Nanobody mutations against a Eubacteriales RNA-binding protein

The site on this RNA-binding protein from Eubacteriales posed a mixed chemical problem. Its strands exposed hydrophobic side chains beside an aspartate and arginines, while a nearby loop was rich in positive charge. A binder had to cover the nonpolar surface while accommodating the charges around it.

Target sequence: MAKIIDLKILPEYFSPVEKGVKKFEIRYNDRDYAVGDMLILREYDGECYTGRRVAVKITYIFNGGTYGVSDGYVILSIEKIKRRDRNVKKNN

Starting nanobody: QVQLQESGGGLVQAGGSLRLSCAASGSSVSLYGNTWYRQAPGKQREWVATMTLSEDIDYASSVEGRFTLSRDNAKNTVYLQMNSLKPEDTAVYYCNLYDVYDDYWGQGTQVTVSS

Modelled complex:
């Protein structure tokens, strides 16, 4: 059963994900991440949520403990979730 | 389609309390994260508090210890309890419900804290 998980993301990392350039997240696995889970990445500057967010789906999980990635950490492959089109023409 | 009705604002003396309510229709509040924002005249909108979809709760440092988020699923309503109010809390407060696809906003409710 797919979960929806809210995560804080620093502005430095938020921008590349939003642009579609950064297609992964490195996280300590305290959320039991699974393929198909959705993440709401909310931009947080260390004191406040800025109001920006991007939603992504986990497509693959690399478990740490090898290849120089610490045990307990995961690398999540992510794909942006398309937002609903809010500017649909009114003449429908 | 989710619609939100905010209430509970008003005029209160410094040190007083108000409870803001955000009643939802069209869907269950339990399917969404809840964020409260506020905006004072001439200022940018400011984040106040968030309850995530997994029910983790965060507060802005300016309100932590004074404000409390809660949810009543039976009444389909989220609440912001505001205690020890200060004049600098004066603002229009907005309720937001969000999921992966959409954001829904209330109309705002005025909170005025007099000294």
């Amino acid at each position: 059963m797919a979960k929806i998980i809210d995560l804080k993301i620093l502005p430095e990392y938020f921008s590349p994900v939003e642009k579609g350039v950064k297609k992964f997240e490195i996280r300590y696995n305290d959320r039991d991440y699974a393929v198909g889970d959705m993440l709401i990445l909310r931009e947080y500057d260390g004191e406040c949520y800025t109001g920006r967010r991007v939603a992504v789906k986990i497509t693959y999980i690399f478990n740490g403990g090898t290849y120089g990635v610490s045990d307990g950490y995961v690398i999540l492959s992510i794909e942006k979730i398309k937002r609903r089109d809010r500017n649909v023409k009114k003449n429908n | 389609q989710v619609q939100l009705q905010e209430s509970g604002g008003g005029l209160v003396q410094a040190g007083g309390s108000l409870r803001l309510s955000c009643a939802a229709s069209g869907s269950s509040v339990s399917l969404y994260g809840n964020t409260w924002y506020r905006q004072a005249p001439g200022k940018q909108r400011e984040w106040v508090a968030t309850m995530t979809l997994s029910e983790d709760i965060d507060y802005a440092s300016s309100v932590e210890g004074r404000f409390t988020l809660s949810r009543d699923n039976a009444k389909n309503t989220v609440y912001l309890q505001m205690n020890s109010l200060k004049p600098e809390d004066t603002a229009v407060y907005y309720c937001n419900l969000y999921d992966v696809y959409d954001d829904y906003w209330g109309q705002g409710t005025q909170v005025t804290v007099s000294s």

None of these binders was made or tested, so all structures and binding effects were predictions. Residues are numbered sequentially along each chain, not by an antibody scheme.

At the start, the binder's CDR3 loop placed Tyr98 against target Asp6, Ile40 and Arg42, and Val100 on target Ile4, Met38, Ile40 and Ala55. Binder Asp102 and Asp103 paired with target arginines, while Asp58 in CDR2 met target Lys8 and Tyr49. Each candidate was built on the running best, and only improvements were carried forward.

1. The predicted outcome of Tyr101Phe and Asp102Lys, both in CDR3, was a loss of binding. Phe101 kept only the packing on target Ile81, and Lys102 lost the salt bridge to target Arg84. A lysine among arginines was plausibly repelled, though its effect was not isolated.

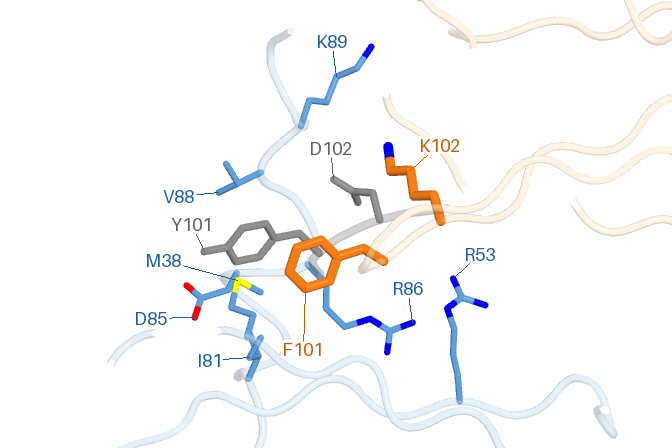
Tyr101Phe and Asp102Lys near target Arg53, Ile81 and Arg86, with old side chains gray, new ones orange and target residues blue. Each close-up shows one of several predicted models, with close polar atoms joined by dashes; the text counts only contacts that most of the models share.

2. Per the model, binding after Thr52Ile in CDR2 and Asp99Asn in CDR3 moved upward. Position 52 still rested against target Asp6, and position 99 kept its backbone hydrogen bond to target Arg53, so the contacts did not explain the gain. This candidate became the running best.

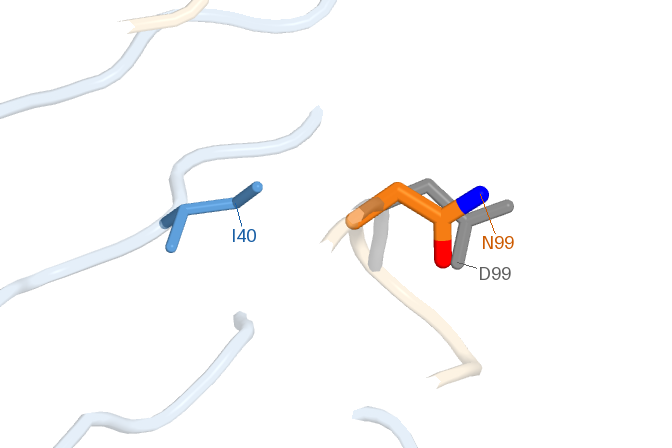
Asp99Asn near target Ile40.

3. The computed effect of Tyr98Leu and Asn99Leu on binding was strongly negative. Tyr98 had hydrogen-bonded to target Asp6 and lain against Ile40, Arg42 and Arg53. The double mutant could not be placed reliably, leaving no new contacts to interpret.

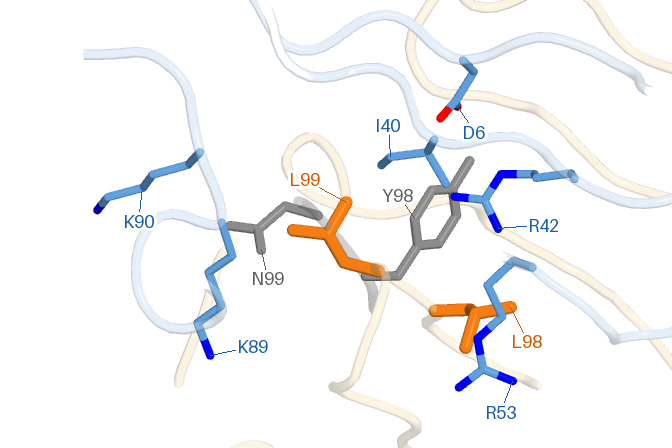
Tyr98Leu and Asn99Leu with target Asp6, Ile40, Arg42 and Arg53.

4. Per the model, Tyr98Phe with Asp102Tyr probably lowered affinity. Lacking the hydroxyl, Phe98 lost the hydrogen bond to target Asp6 and touched only Arg53. Tyr102 lay against target Arg84 and Arg86 without a salt bridge. The binder also shifted, which obscured each mutation's share.

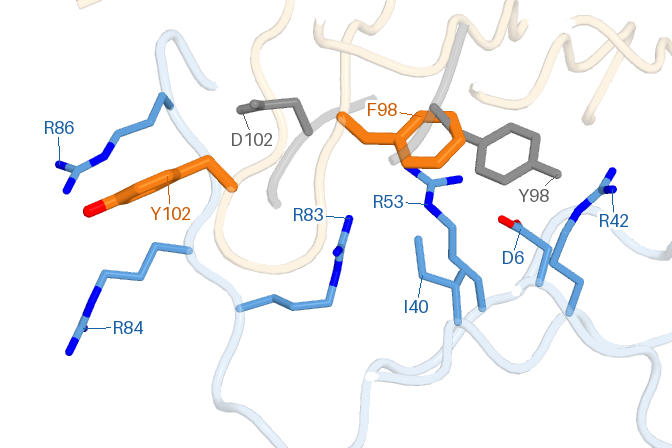
Tyr98Phe and Asp102Tyr with target Asp6, Arg53, Arg84 and Arg86.

5. The model estimated that Tyr98Trp diminished binding. The larger ring still covered target Ile40, Arg42 and Arg53 but lost all contact with Asp6, and binder Asp58 stopped packing against target Tyr49. This suggested that tryptophan suited this partly polar spot less well than tyrosine.

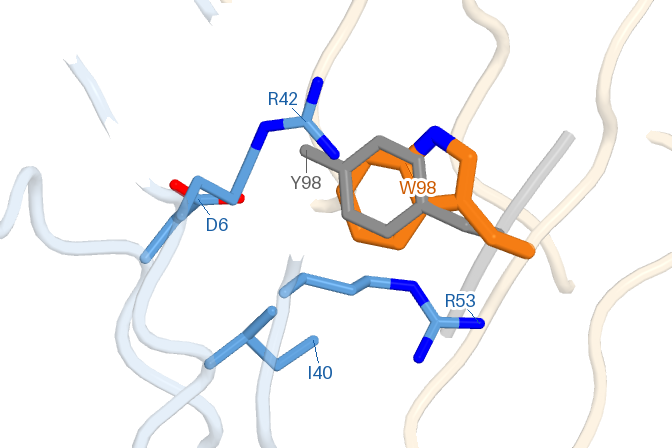
Tyr98Trp with target Asp6, Ile40, Arg42 and Arg53.

6. As for the Asn99Ile and Asp102Gln candidate, it was predicted to bind worse. In a shifted pose, position 99 traded its backbone hydrogen bond to target Arg53 for packing on Ile4, and neutral Gln102 lost the salt bridge to target Arg84. The new nonpolar contact apparently did not compensate.

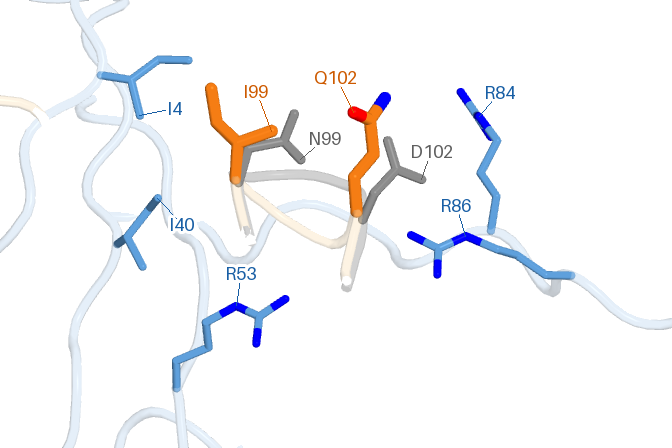
Asn99Ile and Asp102Gln with target Ile4, Arg53 and Arg84.

7. The modelled outcome of Tyr101Ser and Asp102Thr was weaker engagement of the target. Both positions kept their backbone hydrogen bonds, but the ring's packing on target Ile81 and Arg84 disappeared, as did the salt bridge to Arg84. The lost side-chain contacts were the likely cost.

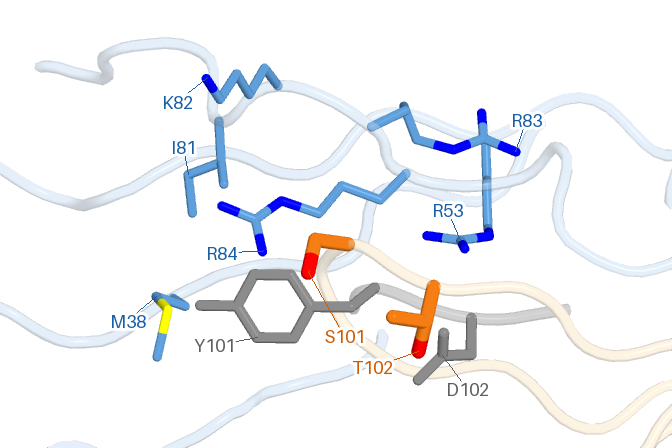
Tyr101Ser and Asp102Thr with target Arg53, Ile81 and Arg84.

8. After Thr50Pro and Asp58Ser in CDR2, predicted binding moved downward. Both original residues had touched target Tyr49, and Asp58 had also paired with target Lys8. Neither replacement held a lasting contact, and the binder shifted, perhaps because that edge had loosened or proline had altered the backbone.

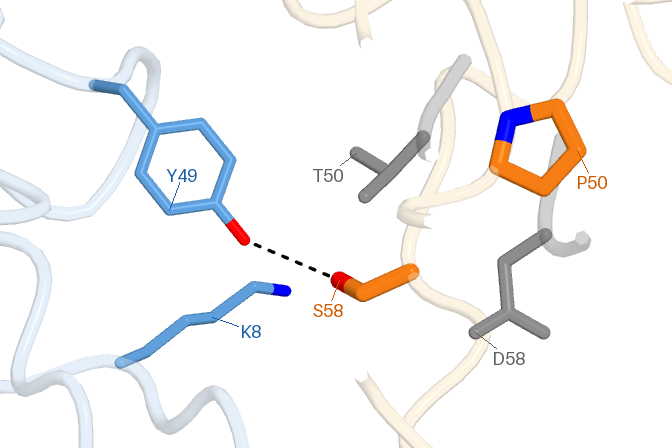
Thr50Pro and Asp58Ser near target Lys8 and Tyr49, with the old binder laid onto the new pose.

9. The expected effect of Tyr98Trp and Val100Tyr on binding was severely negative, and no dependable pose emerged. Val100 had fitted among target Ile4, Met38, Ile40, Ala55 and Ile81. Since Tyr98Trp alone had cost less, tyrosine may have been too bulky for that hydrophobic patch, at least alongside tryptophan.

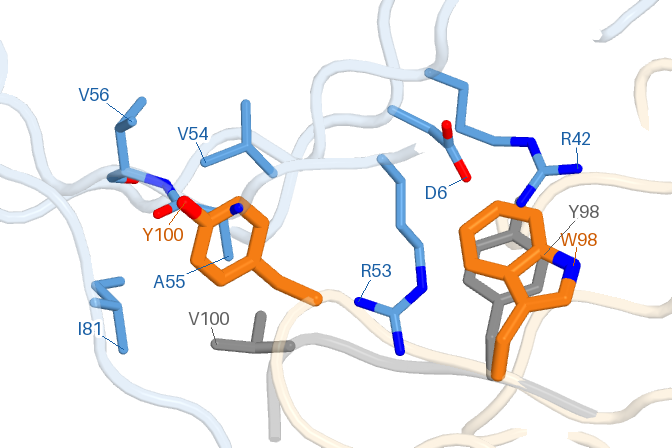
Tyr98Trp and Val100Tyr laid onto the earlier pose, with target Asp6, Arg53, Ala55 and Ile81.

10. Per the model, Tyr98Val with Asp102Asn probably left affinity about the same, and the running best stood. Val98 touched only target Arg42 and Arg53, and the salt bridges from binder position 102 to target Arg84 and from binder Asp103 to target Arg53 were lost. The contacts did not explain this tolerance, which argued that neither Tyr98 nor Asp102 was indispensable.

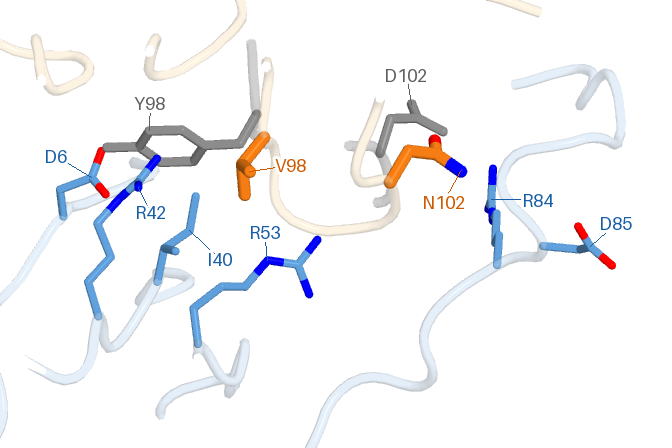
Tyr98Val and Asp102Asn with target Asp6, Arg42, Arg53 and Arg84.

11. The model estimated that Asp58Pro weakened binding. Proline stayed against target Tyr49 but could neither hydrogen-bond to it nor pair with Lys8. The binder shifted, gaining hydrogen bonds from framework Tyr37 to target Gly51 and Arg53 while Tyr98 left target Asp6, apparently an unfavorable exchange.

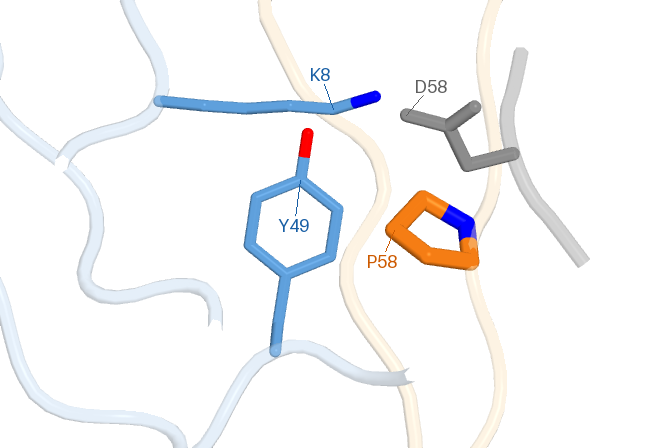
Asp58Pro with target Lys8 and Tyr49.

12. For the Asp58Tyr candidate, the prediction was poorer binding. Tyrosine likewise kept the packing on target Tyr49 without either polar contact, and the pose moved again. Together, the replacements at position 58 suggested that a small acidic side chain suited this edge.

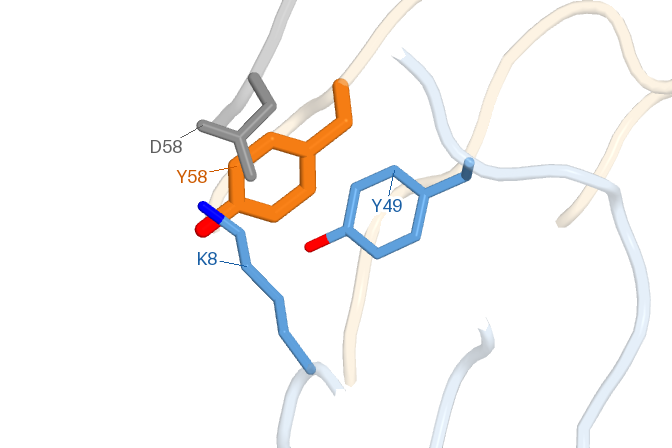
Asp58Tyr with target Lys8 and Tyr49.

13. The computed outcome of the reversion Ile52Thr with Asp102Glu was a loss of binding. Thr52 still touched target Asp6. Glu102 kept the charge but lost the salt bridge to target Arg84 and lay against acidic Asp85. Its extra length may have misplaced the carboxylate, although the reversion could also have contributed.

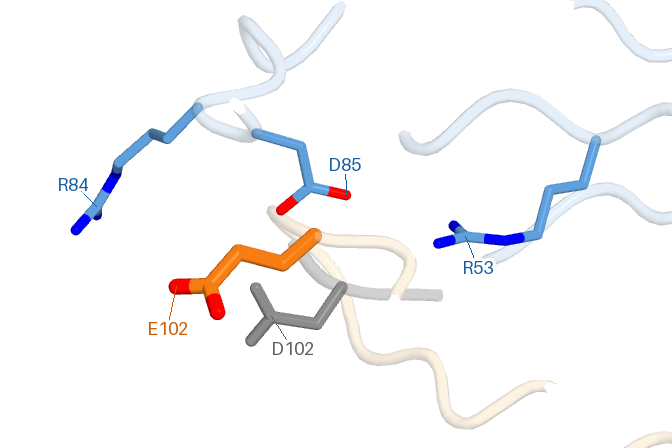
Asp102Glu with target Arg53, Arg84 and Asp85.

14. Per the model, binding after Tyr98Lys and Asn99Asp fell sharply, with no trustworthy pose. Tyr98 had lain against target Arg42 and Arg53, where lysine would plausibly be repelled. Asp99 had been tolerated in the starting binder, making lysine the likelier cause.

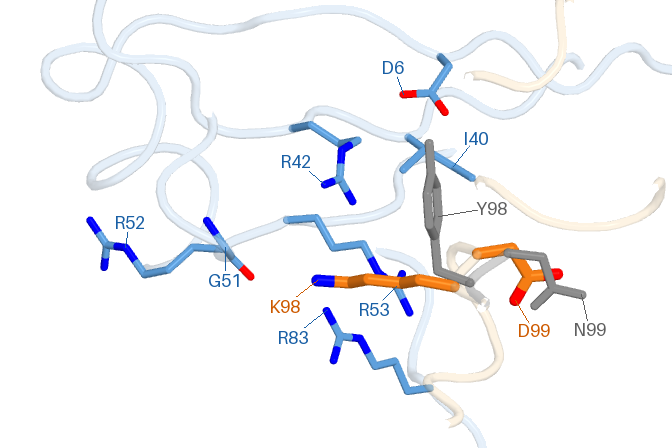
Tyr98Lys and Asn99Asp laid onto the earlier pose, with target Asp6, Ile40, Arg42 and Arg53.

15. The predicted effect of Gly33Tyr in CDR1 on binding was strongly positive. Glycine had made no stable contact, whereas tyrosine hydrogen-bonded to target Asp6 and packed against Asp6, Ile40 and Arg42. A ring with a polar tip appeared to match this mixed surface. The pose shifted, so that binder Tyr37 bonded to target Gly51 and Arg53, while binder Asp58 gave up its polar contacts with target Lys8 and Tyr49. This became the running best.

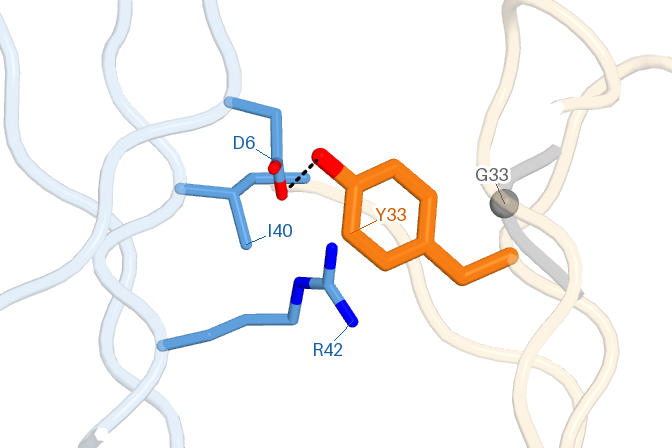
Gly33Tyr with target Asp6, Ile40 and Arg42.

16. Per the model, Asn34Ser in CDR1 with Val100Pro in CDR3 probably boosted affinity, and both were kept. Position 34 had no persistent target contact before or after. Pro100 retained target Ile4, Met38, Ile40 and a backbone hydrogen bond to Arg83, but lost Ala55 and Ile81. Proline may have stiffened the loop, but the contacts did not explain the gain, and neither mutation was tried alone.

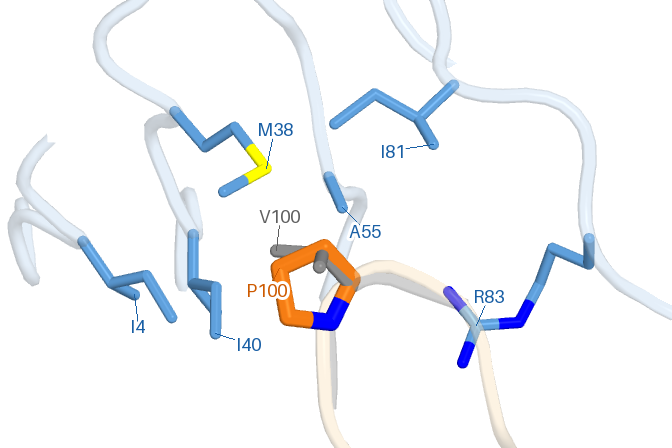
Val100Pro with target Ile4, Met38, Ile40 and Arg83.

The best design overall carried Gly33Tyr, Asn34Ser, Thr52Ile, Asp99Asn and Val100Pro. It was predicted to bind far better than the start, with a confidently modelled interface.

Final sequence: QVQLQESGGGLVQAGGSLRLSCAASGSSVSLYYSTWYRQAPGKQREWVATMILSEDIDYASSVEGRFTLSRDNAKNTVYLQMNSLKPEDTAVYYCNLYNPYDDYWGQGTQVTVSS

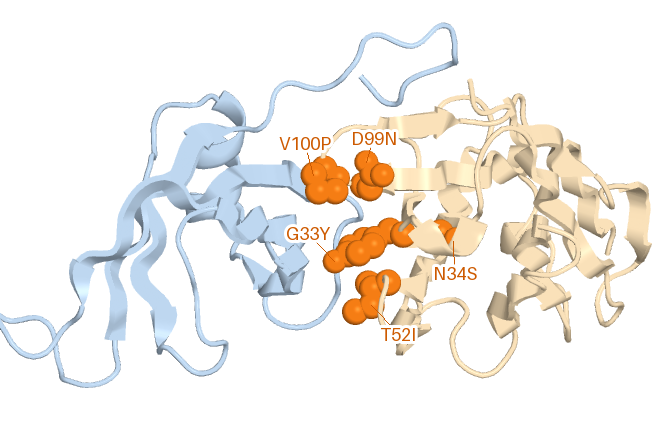
The final complex, with the target pale blue, the binder pale orange and side chains that differ from the start as orange spheres.

The predictions favored a tyrosine at binder position 33, bonded to target Asp6 and covering Ile40 and Arg42; this was the only gain traced to a single mutation. They also favored a compact nonpolar residue at 100 on the target's Ile4, Met38 and Ile40 patch, flanked by tyrosines at 98 and 101. Ile52 with Asn99, and Ser34 with Pro100, were supported only as pairs.

Around that center, the preferred design placed aspartates at 58, 102 and 103 against target Arg42, Arg84 and Arg53, respectively, with framework Tyr37 and Trp47 on the target loop bearing Tyr49 and Gly51. The predictions disfavored replacing Asp58 or putting tryptophan at 98. On the weaker evidence of paired mutations, they also disfavored lysine at 98 or 102, leucines at 98 and 99, glutamate at 102, a bulky ring at 100 and loss of the tyrosine at 101. All of those losses preceded the pose change that came with Gly33Tyr, so they may not carry over unchanged to the final interface.